# Mutating a nanobody against a DUF6916 domain protein

The target is a DUF6916 domain-containing protein from Pleioneaceae.

Target sequence: MEKFNYQTLKSMQGEKLTLKNSDDTQVELTVDEISTTQAHDDKREAFSVLLSGDKETPLAQGTYQINHQSFGEVSLFMSPNSETEYEIIINRELQE

Starting nanobody, numbered sequentially along the chain: EVQLVESGGGLVQAGGSLRLSCVASGITIGGDHMAWYRQPPGNERDWVATITPRAINYADSVKGRFTVSRDNAKNTLYLQMNSLEPEDTATYYCWDMTWNIWGQGTLVTVSS

A model of the two together, with the target as the first chain:
Amino acid sequence: MEKFNYQTLKSMQGEKLTLKNSDDTQVELTVDEISTTQAHDDKREAFSVLLSGDKETPLAQGTYQINHQSFGEVSLFMSPNSETEYEIIINRELQE
Amino acid sequence: EVQLVESGGGLVQAGGSLRLSCVASGITIGGDHMAWYRQPPGNERDWVATITPRAINYADSVKGRFTVSRDNAKNTLYLQMNSLEPEDTATYYCWDMTWNIWGQGTLVTVSS
């Protein structure tokens, strides 16, 4: 989870992530855009990850296991913005 | 203190309309990514619609019947629900994704 951070995801634009839901369905989404959100400051890391997918295989909202060698495996809630775009929101306090 | 407060839910007959409001305090919602979700009795929360600065998108089950709008001057997100069906019965929640804040929900009951 700590490796799933703004700098790591920003370096991964255009790369593909492997996602698996509770039904063991496995899909690949592309890292499209990473942006800090209004909550982001010196004490709080807050950013949005936009992922793009195939129109023929729309994904439901839910918690997915997400894998990539840069951060390992994380479980995160993903919300659809459209048939092809999904959003994951990170908002956490930074530790010293 | 940051809060989202939904209102406008109630009992309505099938075919009717309701307009839900989500009033924000402690934050300004203009430009935020926001969503409406609903939780039918005994079920998980389901996505209804998302609004971003670029677009508004709806779940297939509500397209053509529900409309999202945002009034930045009133710091309020709306969900206009028309042609309501018993399957629309749920507690409706607004979610400010940018701040990761959820409202308390407002119950909508659609009777046949």
């Amino acid at each position: 989870m700590e490796k799933f951070n703004y700098q790591t995801l920003k370096s991964m634009q255009g790369e593909k992530l492997t996602l698996k839901n509770s039904d063991d369905t496995q899909v690949e989404l592309t890292v499209d855009e990473i942006s800090t959100t209004q909550a982001h400051d010196d004490k709080r890391e807050a950013f949005s990850v936009l992922l793009s997918g195939d129109k023929e295989t729309p994904l439901a909202q839910g918690t997915y296991q997400i894998n990539h060698q840069s951060f390992g495996e994380v479980s995160l809630f993903m919300s659809p913005n459209s048939e092809t775009e999904y959003e994951i929101i990170i908002n956490r306090e930074l530790q010293e | 203190e940051v809060q989202l407060v939904e209102s406008g839910g109630g009992l309505v007959q099938a075919g009717g309309s309701l307009r839900l409001s989500c009033v924000a305090s402690g934050i300004t919602i203009g430009g935020d990514h926001m969503a409406w979700y609903r939780q039918p009795p005994g079920n998980e929360r389901d996505w209804v619609a998302t609004i971003t600065p670029r677009a508004i998108n709806y779940a297939d089950s509500v397209k053509g019947r529900f409309t999202v709008s945002r009034d930045n001057a009133k710091n309020t997100l709306y969900l206009q629900m028309n042609s309501l069906e018993p399957e629309d019965t749920a507690t409706y929640y607004c979610w400010d994704m940018t701040w990761n804040i959820w409202g308390q929900g407002t119950l909508v009951t659609v009777s046949s």

Every structure and binding outcome here is a computed prediction, not a measurement.

## Trial 1: T50D

The starting nanobody is the first template, the design against which a mutation is judged. Its T50, in CDR2, hydrogen-bonds to the backbone of target P80 and rests against target N81. For binding to the target, T50D is predicted to be strongly detrimental.

The variant cannot be placed reliably on the target, so its contacts are unknown. Aspartate normally cannot donate a hydrogen bond as threonine does, and its charge may be costly to bury against the target's backbone. The template stays as it is.

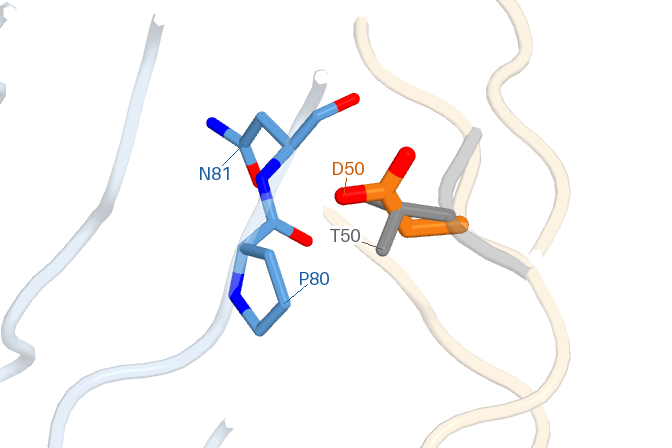
T50D, overlaid on the earlier pose beside target P80 and N81, with the old side chain in gray, the new one in orange and target residues in blue. Throughout, dashed lines are the polar contacts of just the one model drawn; a bond that most other predictions lack is treated as absent in the text.

## Trial 2: T50L

This mutation replaces the same threonine, which meets target P80 and N81, with a larger, nonpolar residue. Here's the takeaway for T50L: predicted binding deteriorates.

The pose shifts, and L50 only grazes target Q61 and S79. Nanobody R54 and N57 gain contacts, including a salt bridge from R54 to target E87, but framework Y37 loses its contacts with target Q61 and S79, and R45 loses its backbone hydrogen bond to Q61. Leucine is probably too bulky for the original fit, and it is not kept.

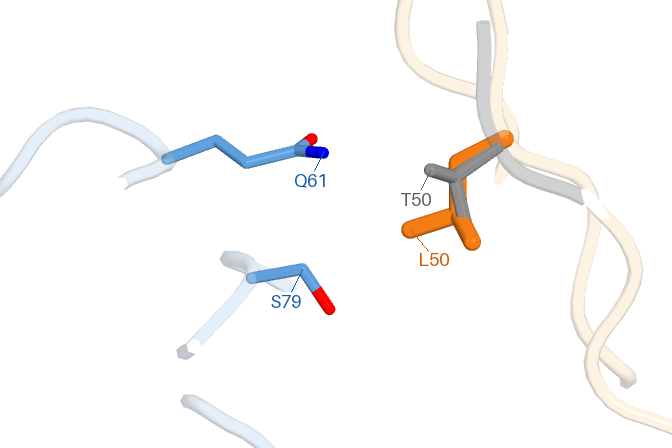
T50L near target Q61 and S79, with the old binder overlaid on the new pose.

## Trial 3: T28Q

In CDR1, T28 makes only glancing contact with target Q38. If T28Q were made, binding would probably be about the same.

Glutamine touches Q38 just as lightly, which suggests that this position lies at the rim, with room for a longer neutral side chain. Elsewhere, nanobody R54 gains a salt bridge to target E85, without a clear benefit. The template keeps T28.

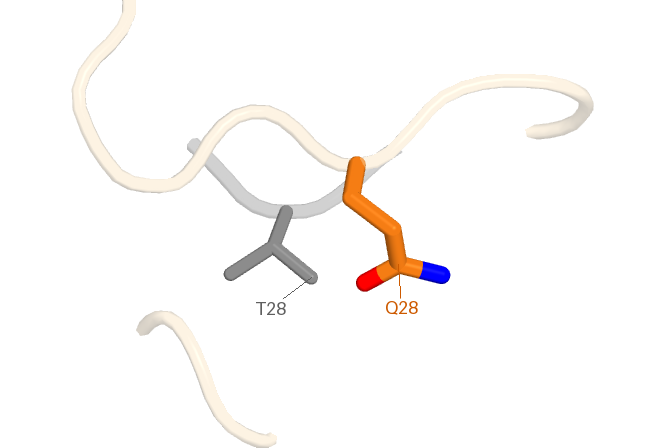
T28Q, with no target residue close enough to be drawn.

## Trial 4: T28R and T98D

Nanobody T28 brushes target Q38, while T98, in CDR3, hydrogen-bonds through its backbone to target T37. For binding to the target, T28R with T98D is predicted to be detrimental.

No dependable pose emerges. Two charges arrive together, and either one, or their combination, could be responsible. Neither mutation is carried forward from this trial.

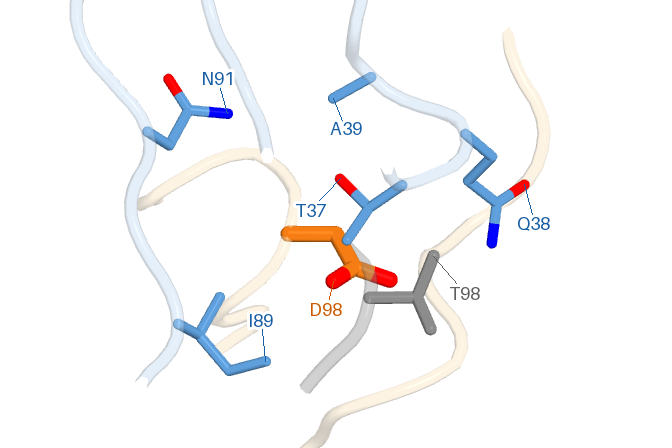
T98D near target T37, Q38, A39, I89 and N91.

## Trial 5: D32A and T98D

Here T98D is paired with D32A in CDR1. Nanobody D32 hydrogen-bonds to target Q38, next to the target T37 that the backbone of T98 reaches. The takeaway for this pair: modelled binding deteriorates sharply.

The placement of the nanobody is again uncertain. Alanine cannot make a side-chain hydrogen bond to Q38, a plausible cost, but the trial does not separate that from the effect of T98D. The template is unchanged.

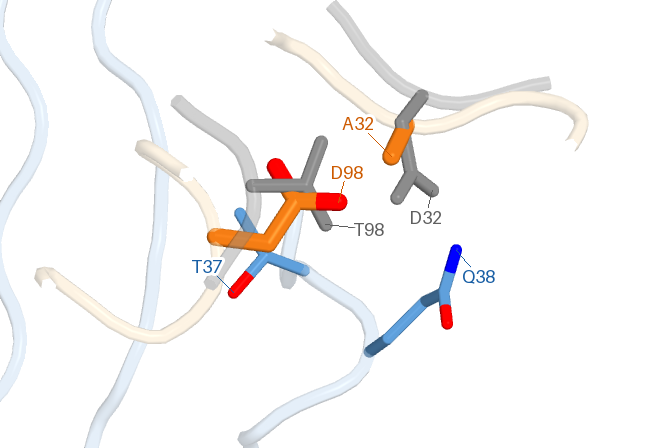
T98D and D32A near target T37 and Q38.

## Trial 6: G31S and N57G

In CDR1, G31 has no consistent contact with the target. In CDR2, N57 hydrogen-bonds to the backbone of target N81 and lies against target S82. If G31S and N57G were made, binding would probably be greatly improved.

S31 has no consistent contact either, while G57 forms a backbone-to-backbone hydrogen bond with N81. Removing the side chain may let the two main chains meet more closely. That makes N57G the likelier contributor, though serine could also help by shaping CDR1, and the two are not separated here. The double mutant becomes the template.

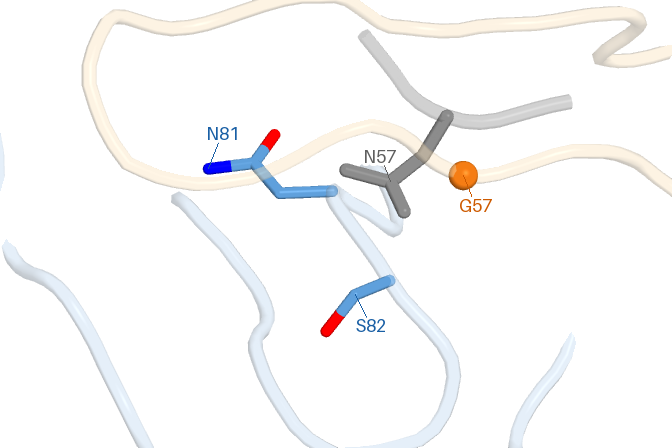
N57G beside target N81 and S82.

## Trial 7: G57L

In the new template, G57 pairs its backbone with that of target N81. For binding to the target, G57L is expected to be strongly detrimental.

The modelling settles on no trustworthy arrangement. A branched side chain probably gets in the way where the main chains approach, and leucine also lacks glycine's freedom of backbone angles. Glycine stays.

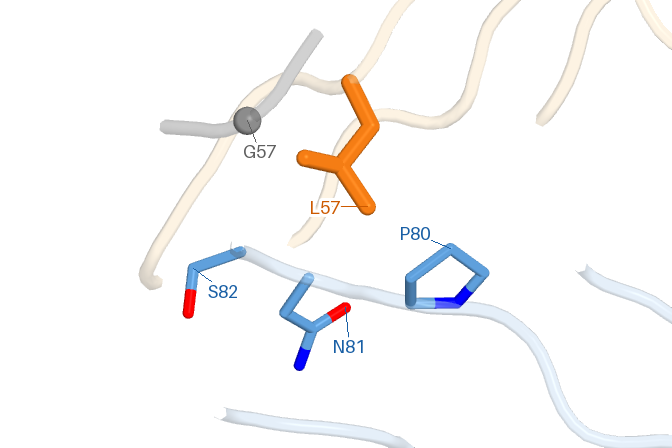
G57L near target P80, N81 and S82.

## Trial 8: R54Y

In CDR2, R54 forms salt bridges with three acidic residues of the target: D32, E33 and E85. Here's the takeaway for R54Y: predicted binding deteriorates badly.

The variant has no reliable pose. Arginine offers a long reach, a positive charge and several hydrogen-bond donors, all suited to a cluster of carboxylates. Tyrosine is large but neutral, so the lost charge pairing is the likely cause. R54 is retained.

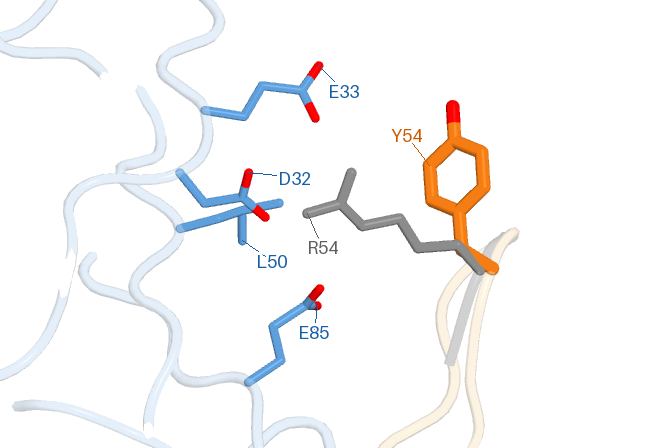
R54Y, overlaid on the earlier pose near target D32, E33, L50 and E85.

## Trial 9: T52I

Also in CDR2, T52 only skims target N81. If T52I were made, binding would probably be compromised.

I52 does press against N81, so the added contact does not explain the result. One possibility is that a purely hydrophobic group is a poor neighbor for the polar amide of asparagine, since it displaces water without replacing its hydrogen bonds. The template keeps T52.

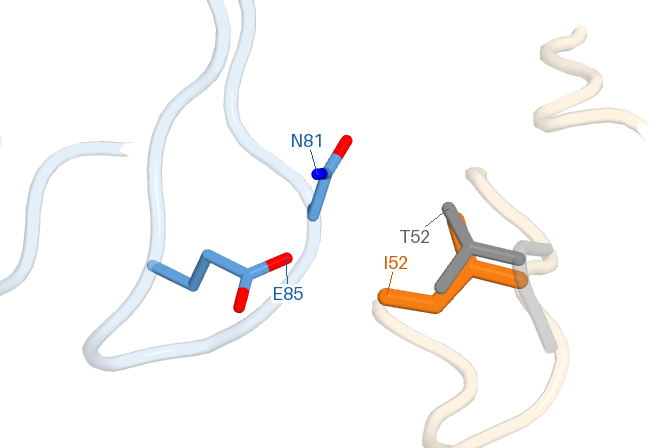
T52I near target N81 and E85.

## Trial 10: G57D

This mutation puts a short acidic side chain on G57, the backbone partner of target N81. For binding to the target, G57D is predicted to be highly detrimental.

Where the variant sits is unclear. Crowding may be at work, as with leucine, and the negative charge near target E83 could add repulsion. The mutation is dropped.

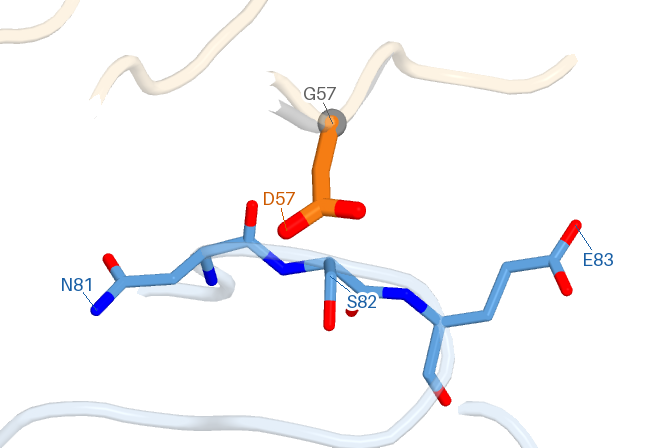
G57D, overlaid on the earlier pose near target N81, S82 and E83.

## Trial 11: G57S

Serine adds only a small polar side chain where G57 meets the backbone of target N81. The takeaway for G57S: predicted binding deteriorates, though less than with leucine or aspartate.

S57 hydrogen-bonds to the backbone of N81, as the original asparagine did, but the direct bond between main chains is gone. Nanobody K63 also loses a salt bridge to target E83. Even a small side chain seems to disturb the close fit, so G57 remains.

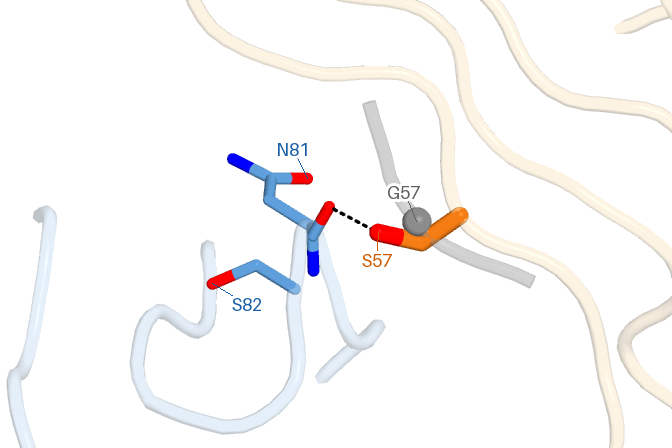
G57S beside target N81 and S82.

## Trial 12: T50P

Nanobody T50 still hydrogen-bonds to the backbone of target P80 and leans on target N81. If T50P were made, binding would probably be improved.

P50 gives up the hydrogen bond but stays against N81. In CDR1, the backbone of T28 gains a hydrogen bond to target Q38, D32 nestles against Q38, and H33 meets target I89. In the framework, Y37 loses contact with target F77, and W47 loses its packing against target Q61 and its hydrogen bond to P80.

Proline is compact, uncharged and rigid, so it may allow a better seating of CDR1 without aspartate's charge or leucine's reach. T50P joins the template.

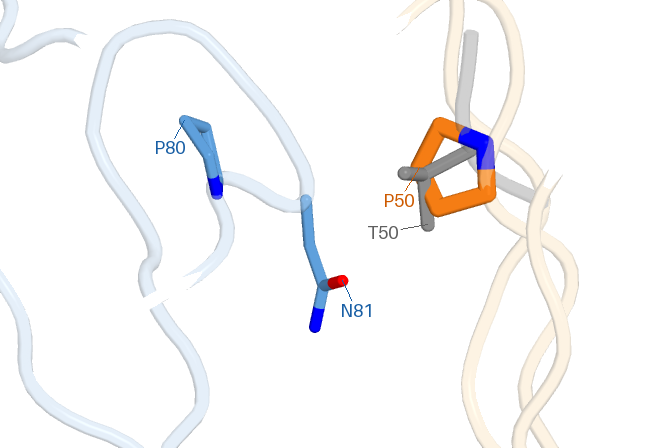
T50P beside target P80 and N81.

## Trial 13: D32F

Nanobody D32 now both hydrogen-bonds to target Q38 and sits against it. For binding to the target, D32F is expected to be severely detrimental.

No convincing complex is found. A phenyl ring cannot replace the carboxylate's hydrogen bond and needs much more room, and either problem could unseat CDR1. D32 is kept.

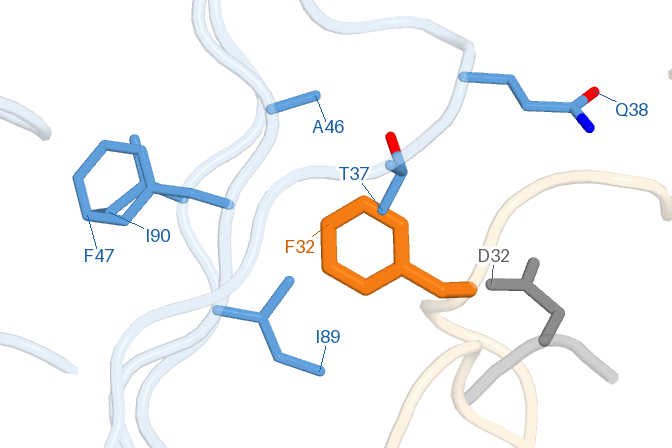
D32F near target T37, Q38, A46, F47, I89 and I90.

## Trial 14: T98D

In the current template, T98 touches target A39 and hydrogen-bonds through its backbone to target N91. Here's the takeaway for T98D alone: predicted binding improves.

D98 keeps the bond to N91 but no longer rests on A39. In CDR1, S31 gains a backbone hydrogen bond to target Q38, while T28 loses its own and D32 packs less closely against Q38. These exchanges do not clearly explain the gain.

Both earlier pairs containing T98D fared worse, but they had other mutations alongside it and a different template, so either difference could matter. T98D is carried forward.

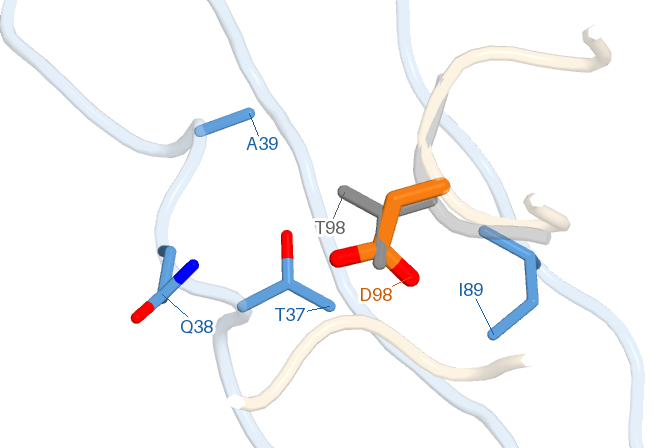
T98D near target T37, Q38, A39 and I89.

## Trial 15: I29F and G30V

Nanobody I29 and G30 both lie in CDR1, in faint contact with target Q38. If I29F and G30V were made, binding would probably be severely compromised.

The pose becomes unreliable. Both mutations add bulk, and valine restricts a backbone that glycine left flexible, so the loop may no longer present S31 and D32 to Q38. Their separate effects are unknown, and neither is kept.

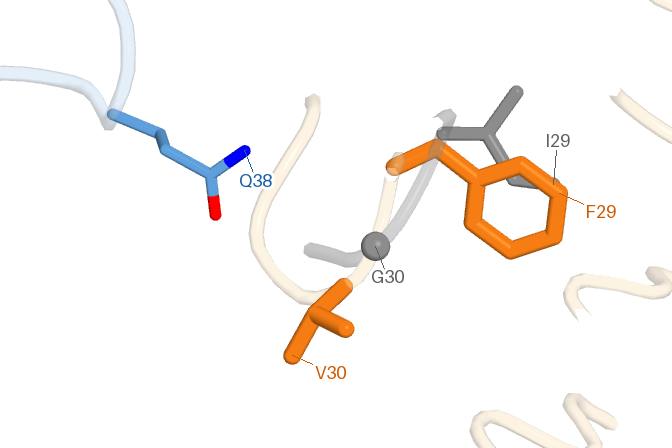
I29F and G30V near target Q38.

## Trial 16: G57L

In the template that carries P50 and D98, G57 only lightly touches target N81. For binding to the target, G57L is predicted to be strongly detrimental here too.

L57 and nanobody T52 both settle against N81, but S31 and D32 lose their hydrogen bonds to target Q38. The extra bulk in CDR2 seems to be accommodated at the expense of CDR1, across the interface. Glycine is retained.

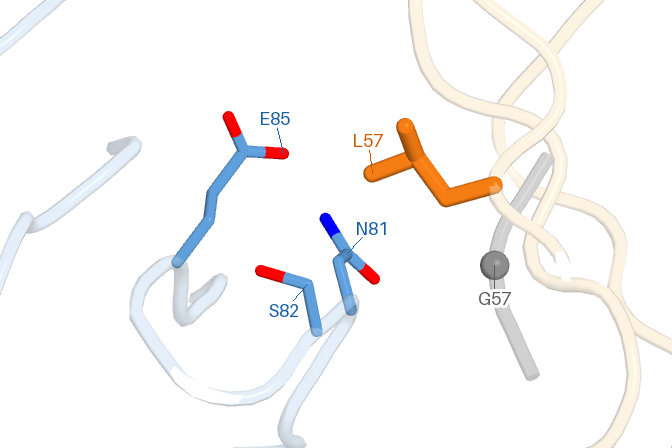
G57L near target N81, S82 and E85.

## Trial 17: D32L

Nanobody D32 hydrogen-bonds to target Q38, and leucine offers a similar branched shape without the charge. The takeaway for D32L: modelled binding deteriorates steeply.

The variant cannot be positioned with confidence. Since leucine and phenylalanine both fare badly despite their different sizes, the loss of the polar group is the likelier explanation. The template stands.

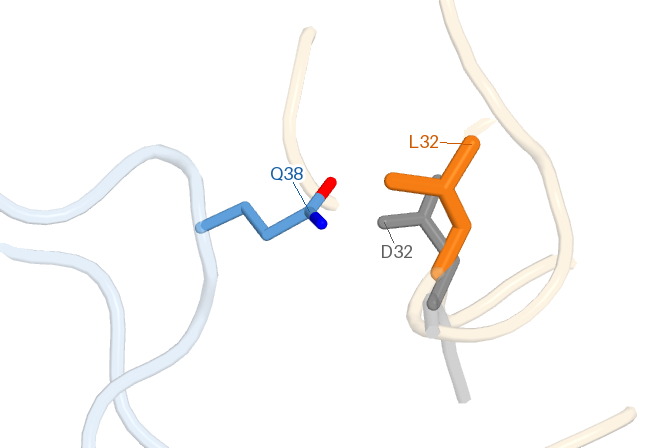
D32L beside target Q38.

## The resulting design

The best design carries G31S, T50P, N57G and T98D. It is predicted to bind far better than the starting nanobody, and its interface is modelled with confidence.

Final sequence: EVQLVESGGGLVQAGGSLRLSCVASGITIGSDHMAWYRQPPGNERDWVAPITPRAIGYADSVKGRFTVSRDNAKNTLYLQMNSLEPEDTATYYCWDMDWNIWGQGTLVTVSS

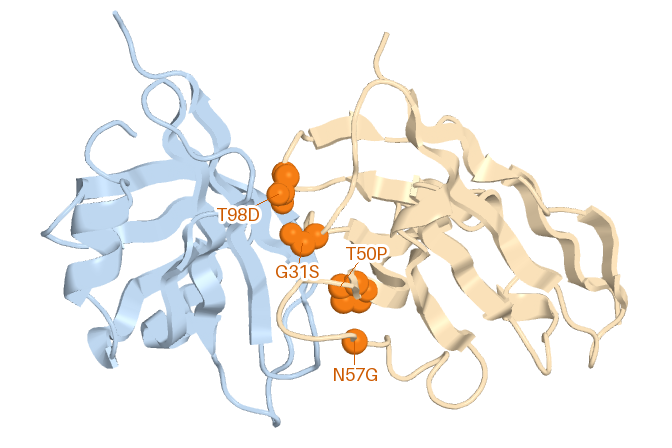
The whole final complex, with the target in pale blue, the nanobody in pale orange and the side chains that differ from the start as orange spheres.

## What this target wants from a binder

Around target P80, N81 and S82, the predictions favor a close approach with compact residues: glycine at nanobody position 57 and proline at 50. They disfavor aspartate or leucine at either position, even serine at 57, and isoleucine in place of T52.

At target Q38, they favor polar partners, supplied by nanobody S31 and D32. Hydrophobic replacements at 32 and added bulk at 29 and 30 together are best avoided, while position 28 tolerates glutamine. The target's acidic patch favors a positive side chain at nanobody position 54, where arginine ends up paired with target E33 and resting against target L50.

In CDR3, the final template does better with aspartate than threonine at 98, whose backbone bonds to target N91. The other main contacts are not tested by mutation. Nanobody W95 covers target F77 and S79, M97 meets target I89, and W99 lies against target A39, R44 and N91, while H33 in CDR1 hydrogen-bonds to target E87. Framework Y37, R45, D46 and W47 gather around target Q61. Overall, the predictions favor preserving these large side chains and polar pairings, and avoiding extra hydrophobic bulk against the target's polar loops.